Designing a minibinder against a glyoxalase superfamily protein

The binder covers a patch of strands and neighbouring loops on its target, a Glyoxalase/Bleomycin resistance protein/Dioxygenase superfamily protein. This surface mixes aromatic rings and prolines with polar side chains and exposed backbone. All structures and binding outcomes here are computed rather than measured.

Target sequence: MGTKFNHTIIASTDRVRSAAFYRDLFELAEAPSWGPFTNLLLEDGVLLQFAEPPVEIQMQHYAFLVDDDLFDRAYARLREQGVDHAADPHWQRPGETNTEHGGRGVYFRDPSGHGLEMITRPYL

Starting binder, 65 residues: SNLLPPNQRWAMYFFMADMAIEAAQQGDDELFEELKEEFEEFAGEQGMEEYYRNFMEEIEEKKRS

A model of the two together, with the target as the first chain:
């Protein structure tokens, strides 16, 4: 038995809009939504719970591991929708992806301003 | 009163809401009632009574469905 990440709450300015962004980008399943949460499931059953705290949101960083086929589809969606993105977290290479750490990677932001990253290989 | 900073207050609110939802979904009525009491006390202390009442009204309705 080991430790596995099971769920997290993602602060959002609009939980429905944020959930739709992640769902459509990463082709995620929806989960039943109770109370203040709009829910998505990752492939391994990790629950993402989008909530709307009525305060200034602390920006977080979320990275998603995707296979090569999903990376291609998701990156095409980012480009098609005009989502600003970069190869690096400081936007020194805008409009590009990177091949660091043995796979591909790209940085962008979700609708609430959280820093997002998708990668095709674990960094470790 | 001893109000938490806003970000911490909302983090605790959502944590307590999540726990109550889990208990309700599992049908653990004893745990649900314990969490409801703790959540109500927290909400009173933090000035979040209306948020709590609206939340609990929804969850109690879903439990009955």
């Amino acid at each position: 038995m080991g430790t596995k990440f099971n769920h997290t709450i993602i602060a959002s300015t609009d939980r429905v809009r944020s959930a739709a962004f992640y769902r459509d980008l990463f082709e995620l399943a929806e989960a039943p939504s109770w109370g203040p949460f709009t829910n998505l499931l990752l492939e391994d059953g990790v629950l993402l719970q989008f909530a709307e705290p009525p305060v200034e949101i602390q920006m977080q960083h979320y990275a998603f591991l995707v296979d090569d086929d999903l990376f291609d589809r998701a990156y095409a969606r980012l480009r098609e929708q005009g989502v600003d993105h970069a190869a690096d977290p400081h936007w020194q290479r805008p409009g590009e992806t990177n091949t660091e750490h043995g796979g591909r990677g790209v940085y962008f932001r979700d609708p609430s301003g959280h820093g997002l990253e998708m990668i095709t290989r674990p960094y470790l | 009163s001893n109000l938490l900073p806003p970000n911490q207050r909302w983090a605790m609110y959502f944590f307590m809401a999540d726990m109550a939802i889990e208990a309700a979904q599992q049908g653990d009525d004893e745990l649900f009632e314990e969490l409801k009491e703790e959540f109500e006390e927290f909400a009173g202390e933090q000035g979040m009574e209306e948020y709590y009442r609206n939340f609990m009204e929804e969850i109690e309705e879903k439990k009955r469905s």

The target's strands contribute H7, I9, Q49 and A51, while its loops contribute P32 to F37, E52 to E56, and Q58. Helix 1 of the binder lies across the strands and both loops, and helix 3 meets target S33 to P36. Each mutant is made from and compared with the current lead, the best design so far, beginning with the starting binder.

1. Q: Consider K62T. Is it predicted to raise, lower or preserve binding? A: To lower it sharply, so the current lead stays. In helix 3, binder K62 lies against target W34 and hydrogen-bonds to the backbone of target S33. With threonine, no reliable bound arrangement emerges. A short, branched side chain probably cannot reach across the tryptophan ring, and it also suits a helix less well.

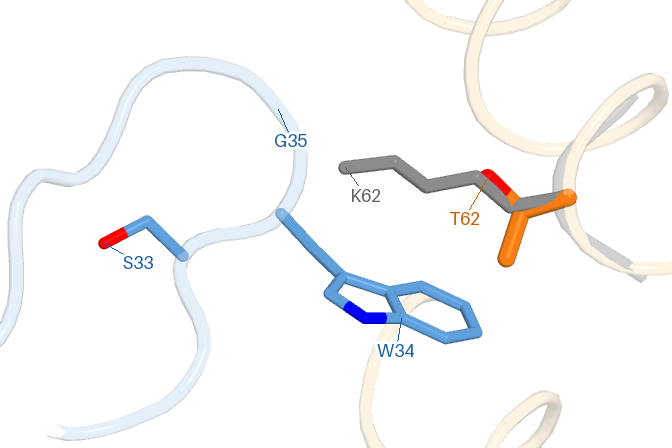
K62T laid onto the earlier design's pose near target S33, W34 and G35, with the old side chain gray, the new one orange and target residues blue. Throughout, dashed lines are the polar contacts of just the one model drawn; the description keeps to bonds found in a majority of the models.

2. Q: How does R64N stack up against the current lead on predicted binding? A: Roughly level, and it is not kept. Binder position 64 lies at the end of helix 3, where neither arginine nor asparagine keeps a contact with the target. That may be why losing the charge matters little.

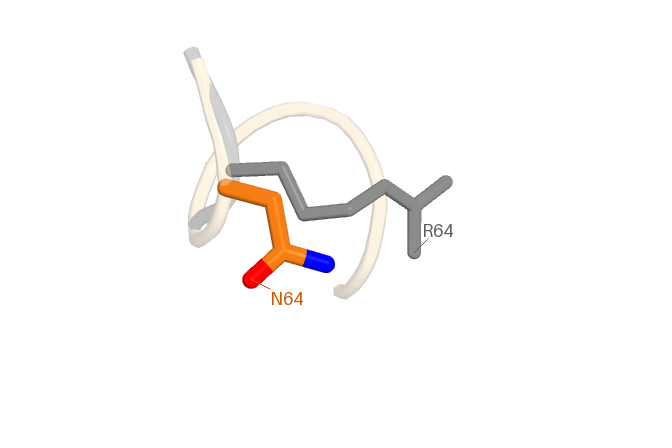
R64N, with no target residue close enough to draw.

3. Q: Is modelled binding impaired by N7Q+Q25K+Q26R+G47E? A: Yes, severely, and the mutant is dropped. In helix 1, binder N7 touches target Q58 and binder Q25 touches target W34, while binder Q26 and the loop residue G47 have no lasting contacts. The mutant cannot be placed with confidence. Disturbed packing or the loss of a flexible glycine could be responsible, but the substitutions cannot be separated.

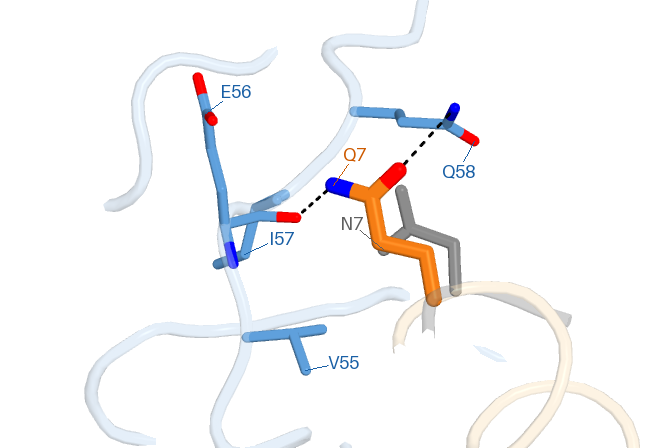
N7Q beside target V55, E56, I57 and Q58.

4. Q: What consequence would you predict from E58Q for target engagement? A: Probably much weaker engagement, so glutamate stays. Binder E58, in helix 3, hydrogen-bonds to the backbone of target G35, whereas the mutant's placement is uncertain. Glutamine is nearly the same size but neutral, which suggests that the carboxylate matters, plausibly as a stronger acceptor for a backbone NH.

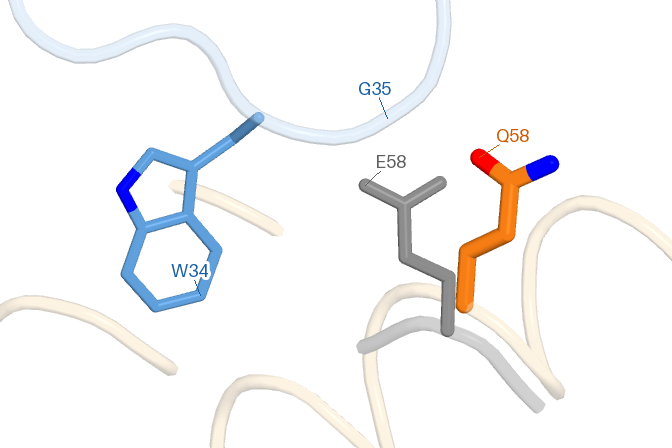
E58Q beside target W34 and G35.

5. Q: Were the binder to carry F14L+A17E+Q25F+E58K, how would it fare? A: Likely far worse than the current lead, which stands. Binder F14 and A17, in helix 1, both rest on target P36 and F37, and F14 also reaches target A51 and P53. Binder Q25 and E58 meet target W34 and G35 respectively. No convincing complex forms for the mutant. A lost ring, a charge on a nonpolar patch and a reversed charge are all possible causes.

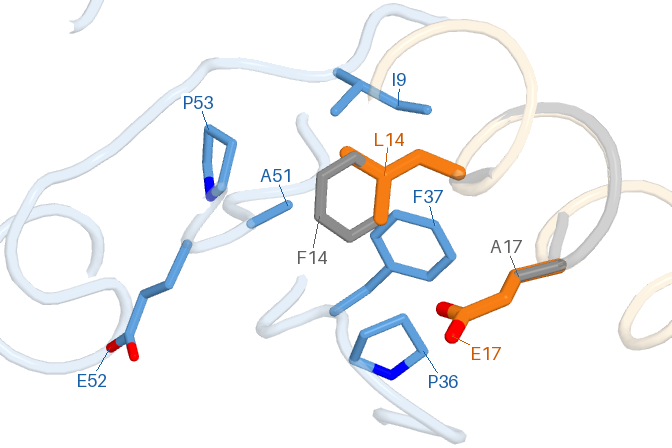
F14L+A17E laid onto the earlier design's pose near target I9, P36, F37, A51 and P53.

6. Q: Compare F14L+Q25Y with the current lead: which is expected to bind more tightly? A: The current lead, by a wide margin. The mutant has no dependable pose. Leucine may fill the space among target P36, F37, A51 and P53 less well than a flat ring, or tyrosine may crowd target W34. Neither substitution is tested alone.

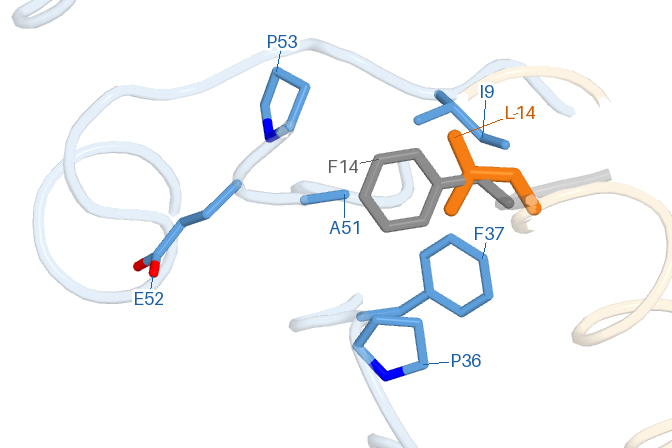
F14L among target I9, P36, F37, A51 and P53.

7. Q: Consider D18N. Does it raise, lower or preserve computed binding? A: It raises it, and this mutant becomes the current lead. In helix 1, binder D18 hydrogen-bonds to target H7 and Q49 and leans on target F37. Asparagine keeps the Q49 bond and the F37 contact but loses the H7 bond, and binder F14 now also reaches target I9. A neutral amide probably costs less to bury beside an aromatic ring than a charge does.

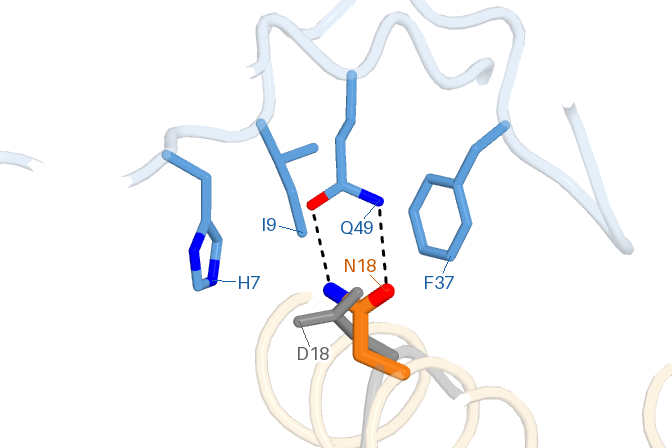
D18N beside target H7, I9, F37 and Q49.

8. Q: How does A11S measure up to the current lead on predicted binding? A: About even, so the current lead is unchanged. Neither alanine nor serine at this helix 1 position steadily touches the target, so the added hydroxyl appears to have no partner there.

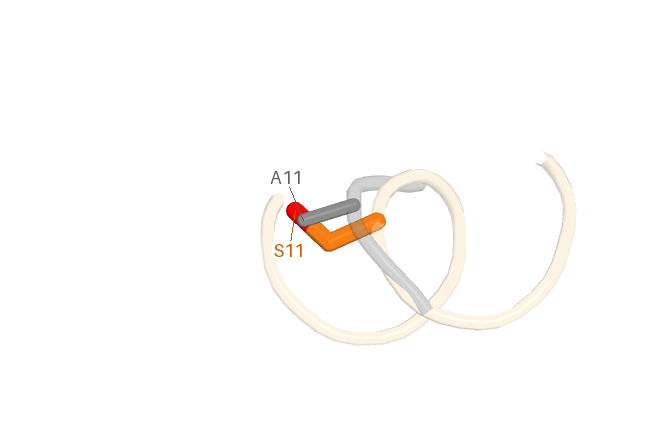
A11S, with no target residue near enough to show.

9. Q: Is predicted binding impaired by I59V? A: Yes, and isoleucine stays. Both side chains sit against target W34 from helix 3, but in the mutant binder A17 loses its contact with target P36. Valine is one carbon smaller and may let the binder settle less snugly on this loop.

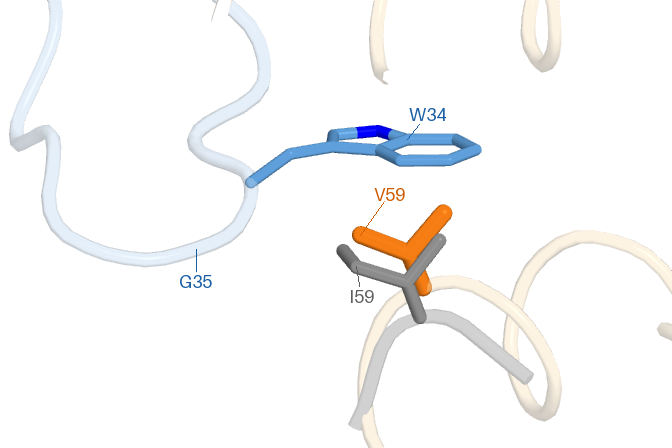
I59V beside target W34 and G35.

10. Q: What is F14M likely to do to target engagement? A: Probably weaken it greatly, so it is discarded. Binder F14 nestles among target I9, P36, F37, A51 and P53, while the methionine mutant finds no trustworthy placement. Methionine is also hydrophobic, so the site seems to need the breadth and rigidity of a ring. The mutants containing F14L fit that reading.

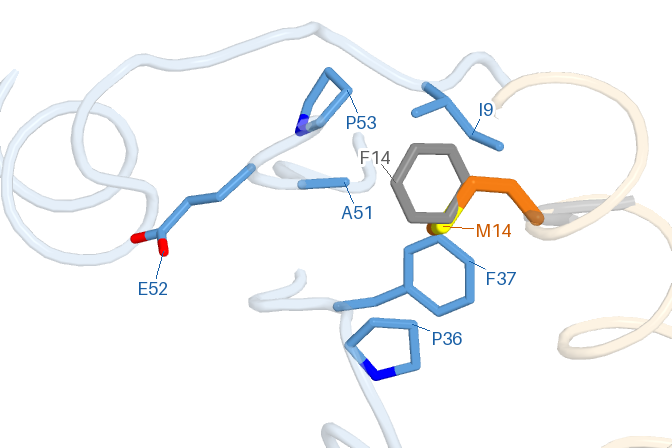
F14M laid onto the earlier design's pose near target I9, P36, F37, A51 and P53.

11. Q: If the binder carried N7R+F14Y, how would it fare? A: Likely on par with the current lead, which is retained. Binder Y14 touches the same target residues as the phenylalanine. Binder R7 trades the contact with target Q58 for packing against target V55 and a hydrogen bond to the backbone of target E56, while binder A17 loses target P36. The gains and losses may cancel.

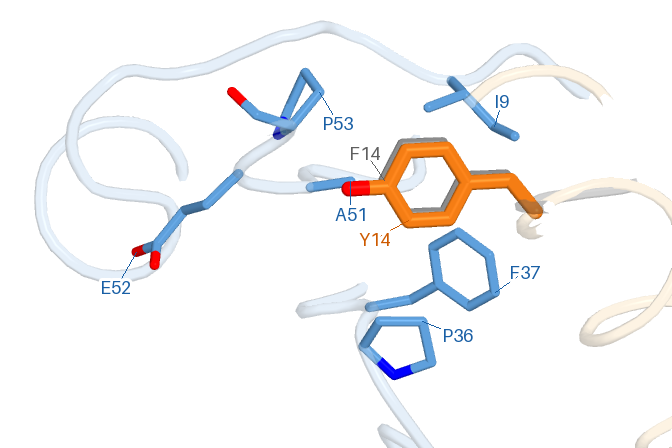
F14Y among target I9, P36, F37, A51 and P53.

12. Q: Which is predicted to bind more tightly, A17L+I21L+Q25Y+E58H or the current lead? A: The current lead, by far. Every replaced residue meets the same target loop: binder A17 at P36 and F37, binder I21 at W34 and F37, binder Q25 at W34, and binder E58 at G35. How the mutant would sit is unresolved. Crowding or loss of the carboxylate could explain this, but no single substitution can be blamed.

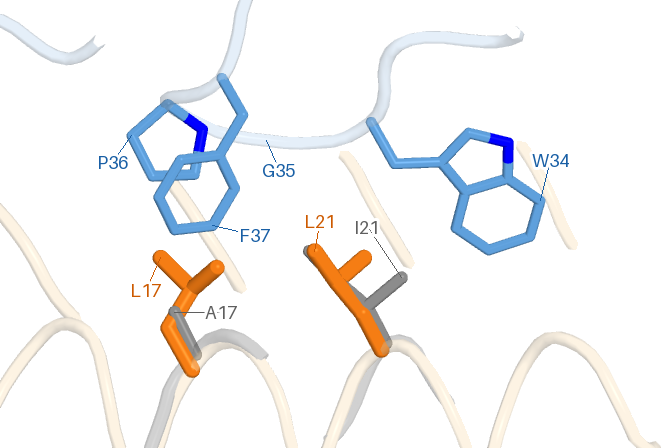
A17L+I21L laid onto the earlier design's pose near target W34, G35, P36 and F37.

13. Q: Consider P6D+E58D. Is it expected to raise, lower or preserve binding? A: To lower it, and neither substitution is kept. In helix 1, binder P6 only grazes target V55, whereas D6 packs against it. Binder D58 retains the bond to the backbone of target G35. Elsewhere, binder Y51 gains contact with target P54, and binder K62 loses its bond to target S33. The shorter acid may shift helix 3, though P6D could also contribute.

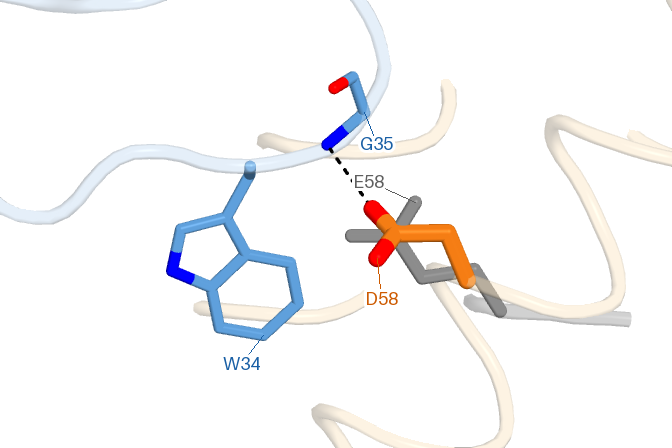
E58D beside target W34 and G35.

14. Q: Where does F14Y+M16R stand against the current lead on modelled binding? A: Ahead of it, and it takes over as the current lead. Binder Y14 preserves the ring's contacts with target I9, P36, F37, A51 and P53. Binder position 16, also in helix 1, has no persistent contact before or after. The contacts do not explain the gain, and neither substitution is isolated.

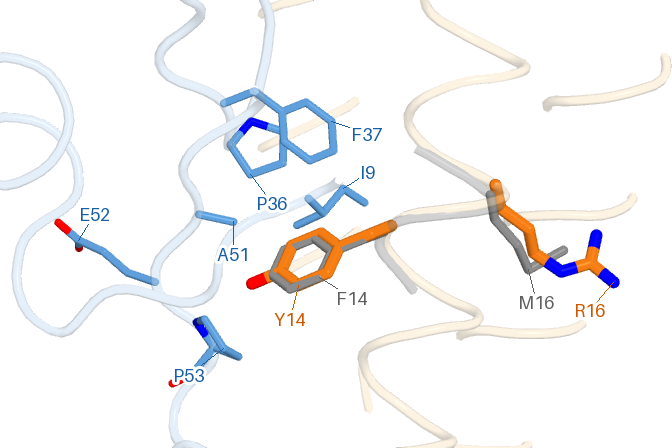
F14Y+M16R with target I9, P36, F37, A51 and P53.

15. Q: Does E22R impair computed binding? A: No, it is preserved, and the current lead stays. Neither side chain at this helix 1 position engages the target consistently, which probably explains why a charge reversal is tolerated.

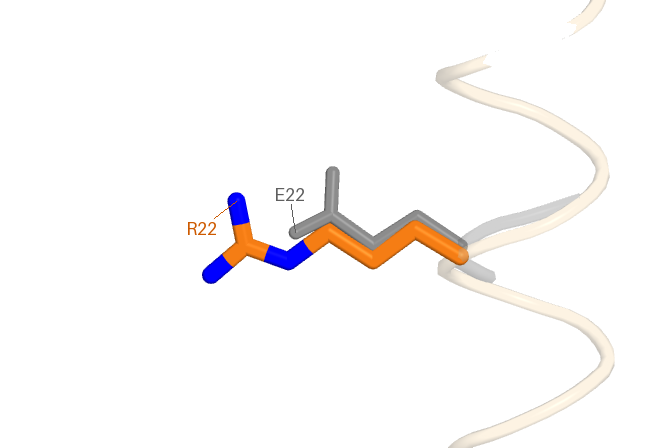
E22R, with no target residue within drawing distance.

16. Q: What effect would you expect A11S+F15A+E22R+K62R to have on target engagement? A: Probably stronger engagement, and the mutant becomes the current lead. In helix 1, binder positions 11 and 15 still lack steady contacts, and binder R22 now just brushes target H7. Binder R62 lies against target W34 as lysine does, but without the bond to target S33, so that bond appears dispensable. A11S and E22R each change little alone, which points toward F15A, K62R or a combined effect. The contacts offer no clear cause.

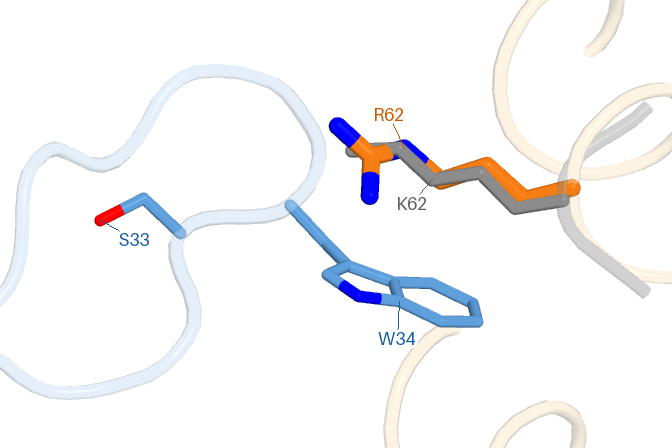
K62R beside target S33 and W34.

The best design overall is mutant 16, which carries A11S+F14Y+F15A+M16R+D18N+E22R+K62R. It is predicted to bind far better than the starting binder, and its interface is modelled with confidence.

Final sequence: SNLLPPNQRWSMYYARANMAIRAAQQGDDELFEELKEEFEEFAGEQGMEEYYRNFMEEIEERKRS

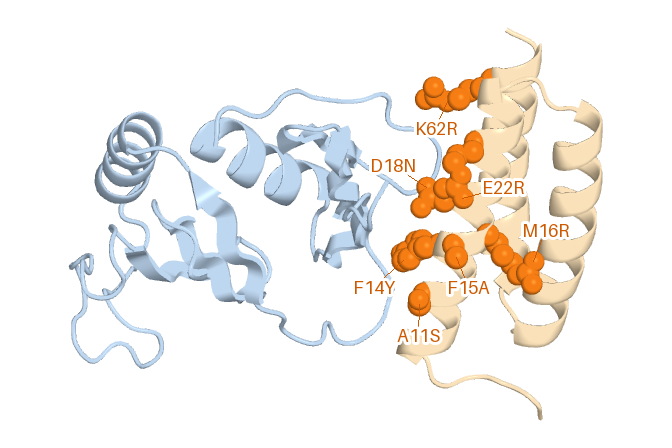
The whole final complex, with the target pale blue, the binder pale orange and side chains that differ from the start as orange spheres.

On binder helix 1, the predictions favor an aromatic ring at position 14, either phenylalanine or tyrosine, seated among target I9, P36, F37, A51 and P53. At position 18 they prefer neutral asparagine to aspartate, next to target F37 and bonded to target Q49. Binder A17, I21 and Q25 cover the target loop from W34 to F37, and binder P6 and W10 cover target P53 to V55. These are reasonable to retain, although none is changed on its own.

On helix 3, the predictions favor glutamate at binder position 58 for the backbone of target G35, with isoleucine at 59 and a long lysine or arginine at 62 against target W34. Binder F55, never varied, covers target G35 and P36. The changes to avoid are those the predictions penalize: removing the ring at binder position 14, neutralizing the acid at 58, and shortening the side chains at 59 or 62.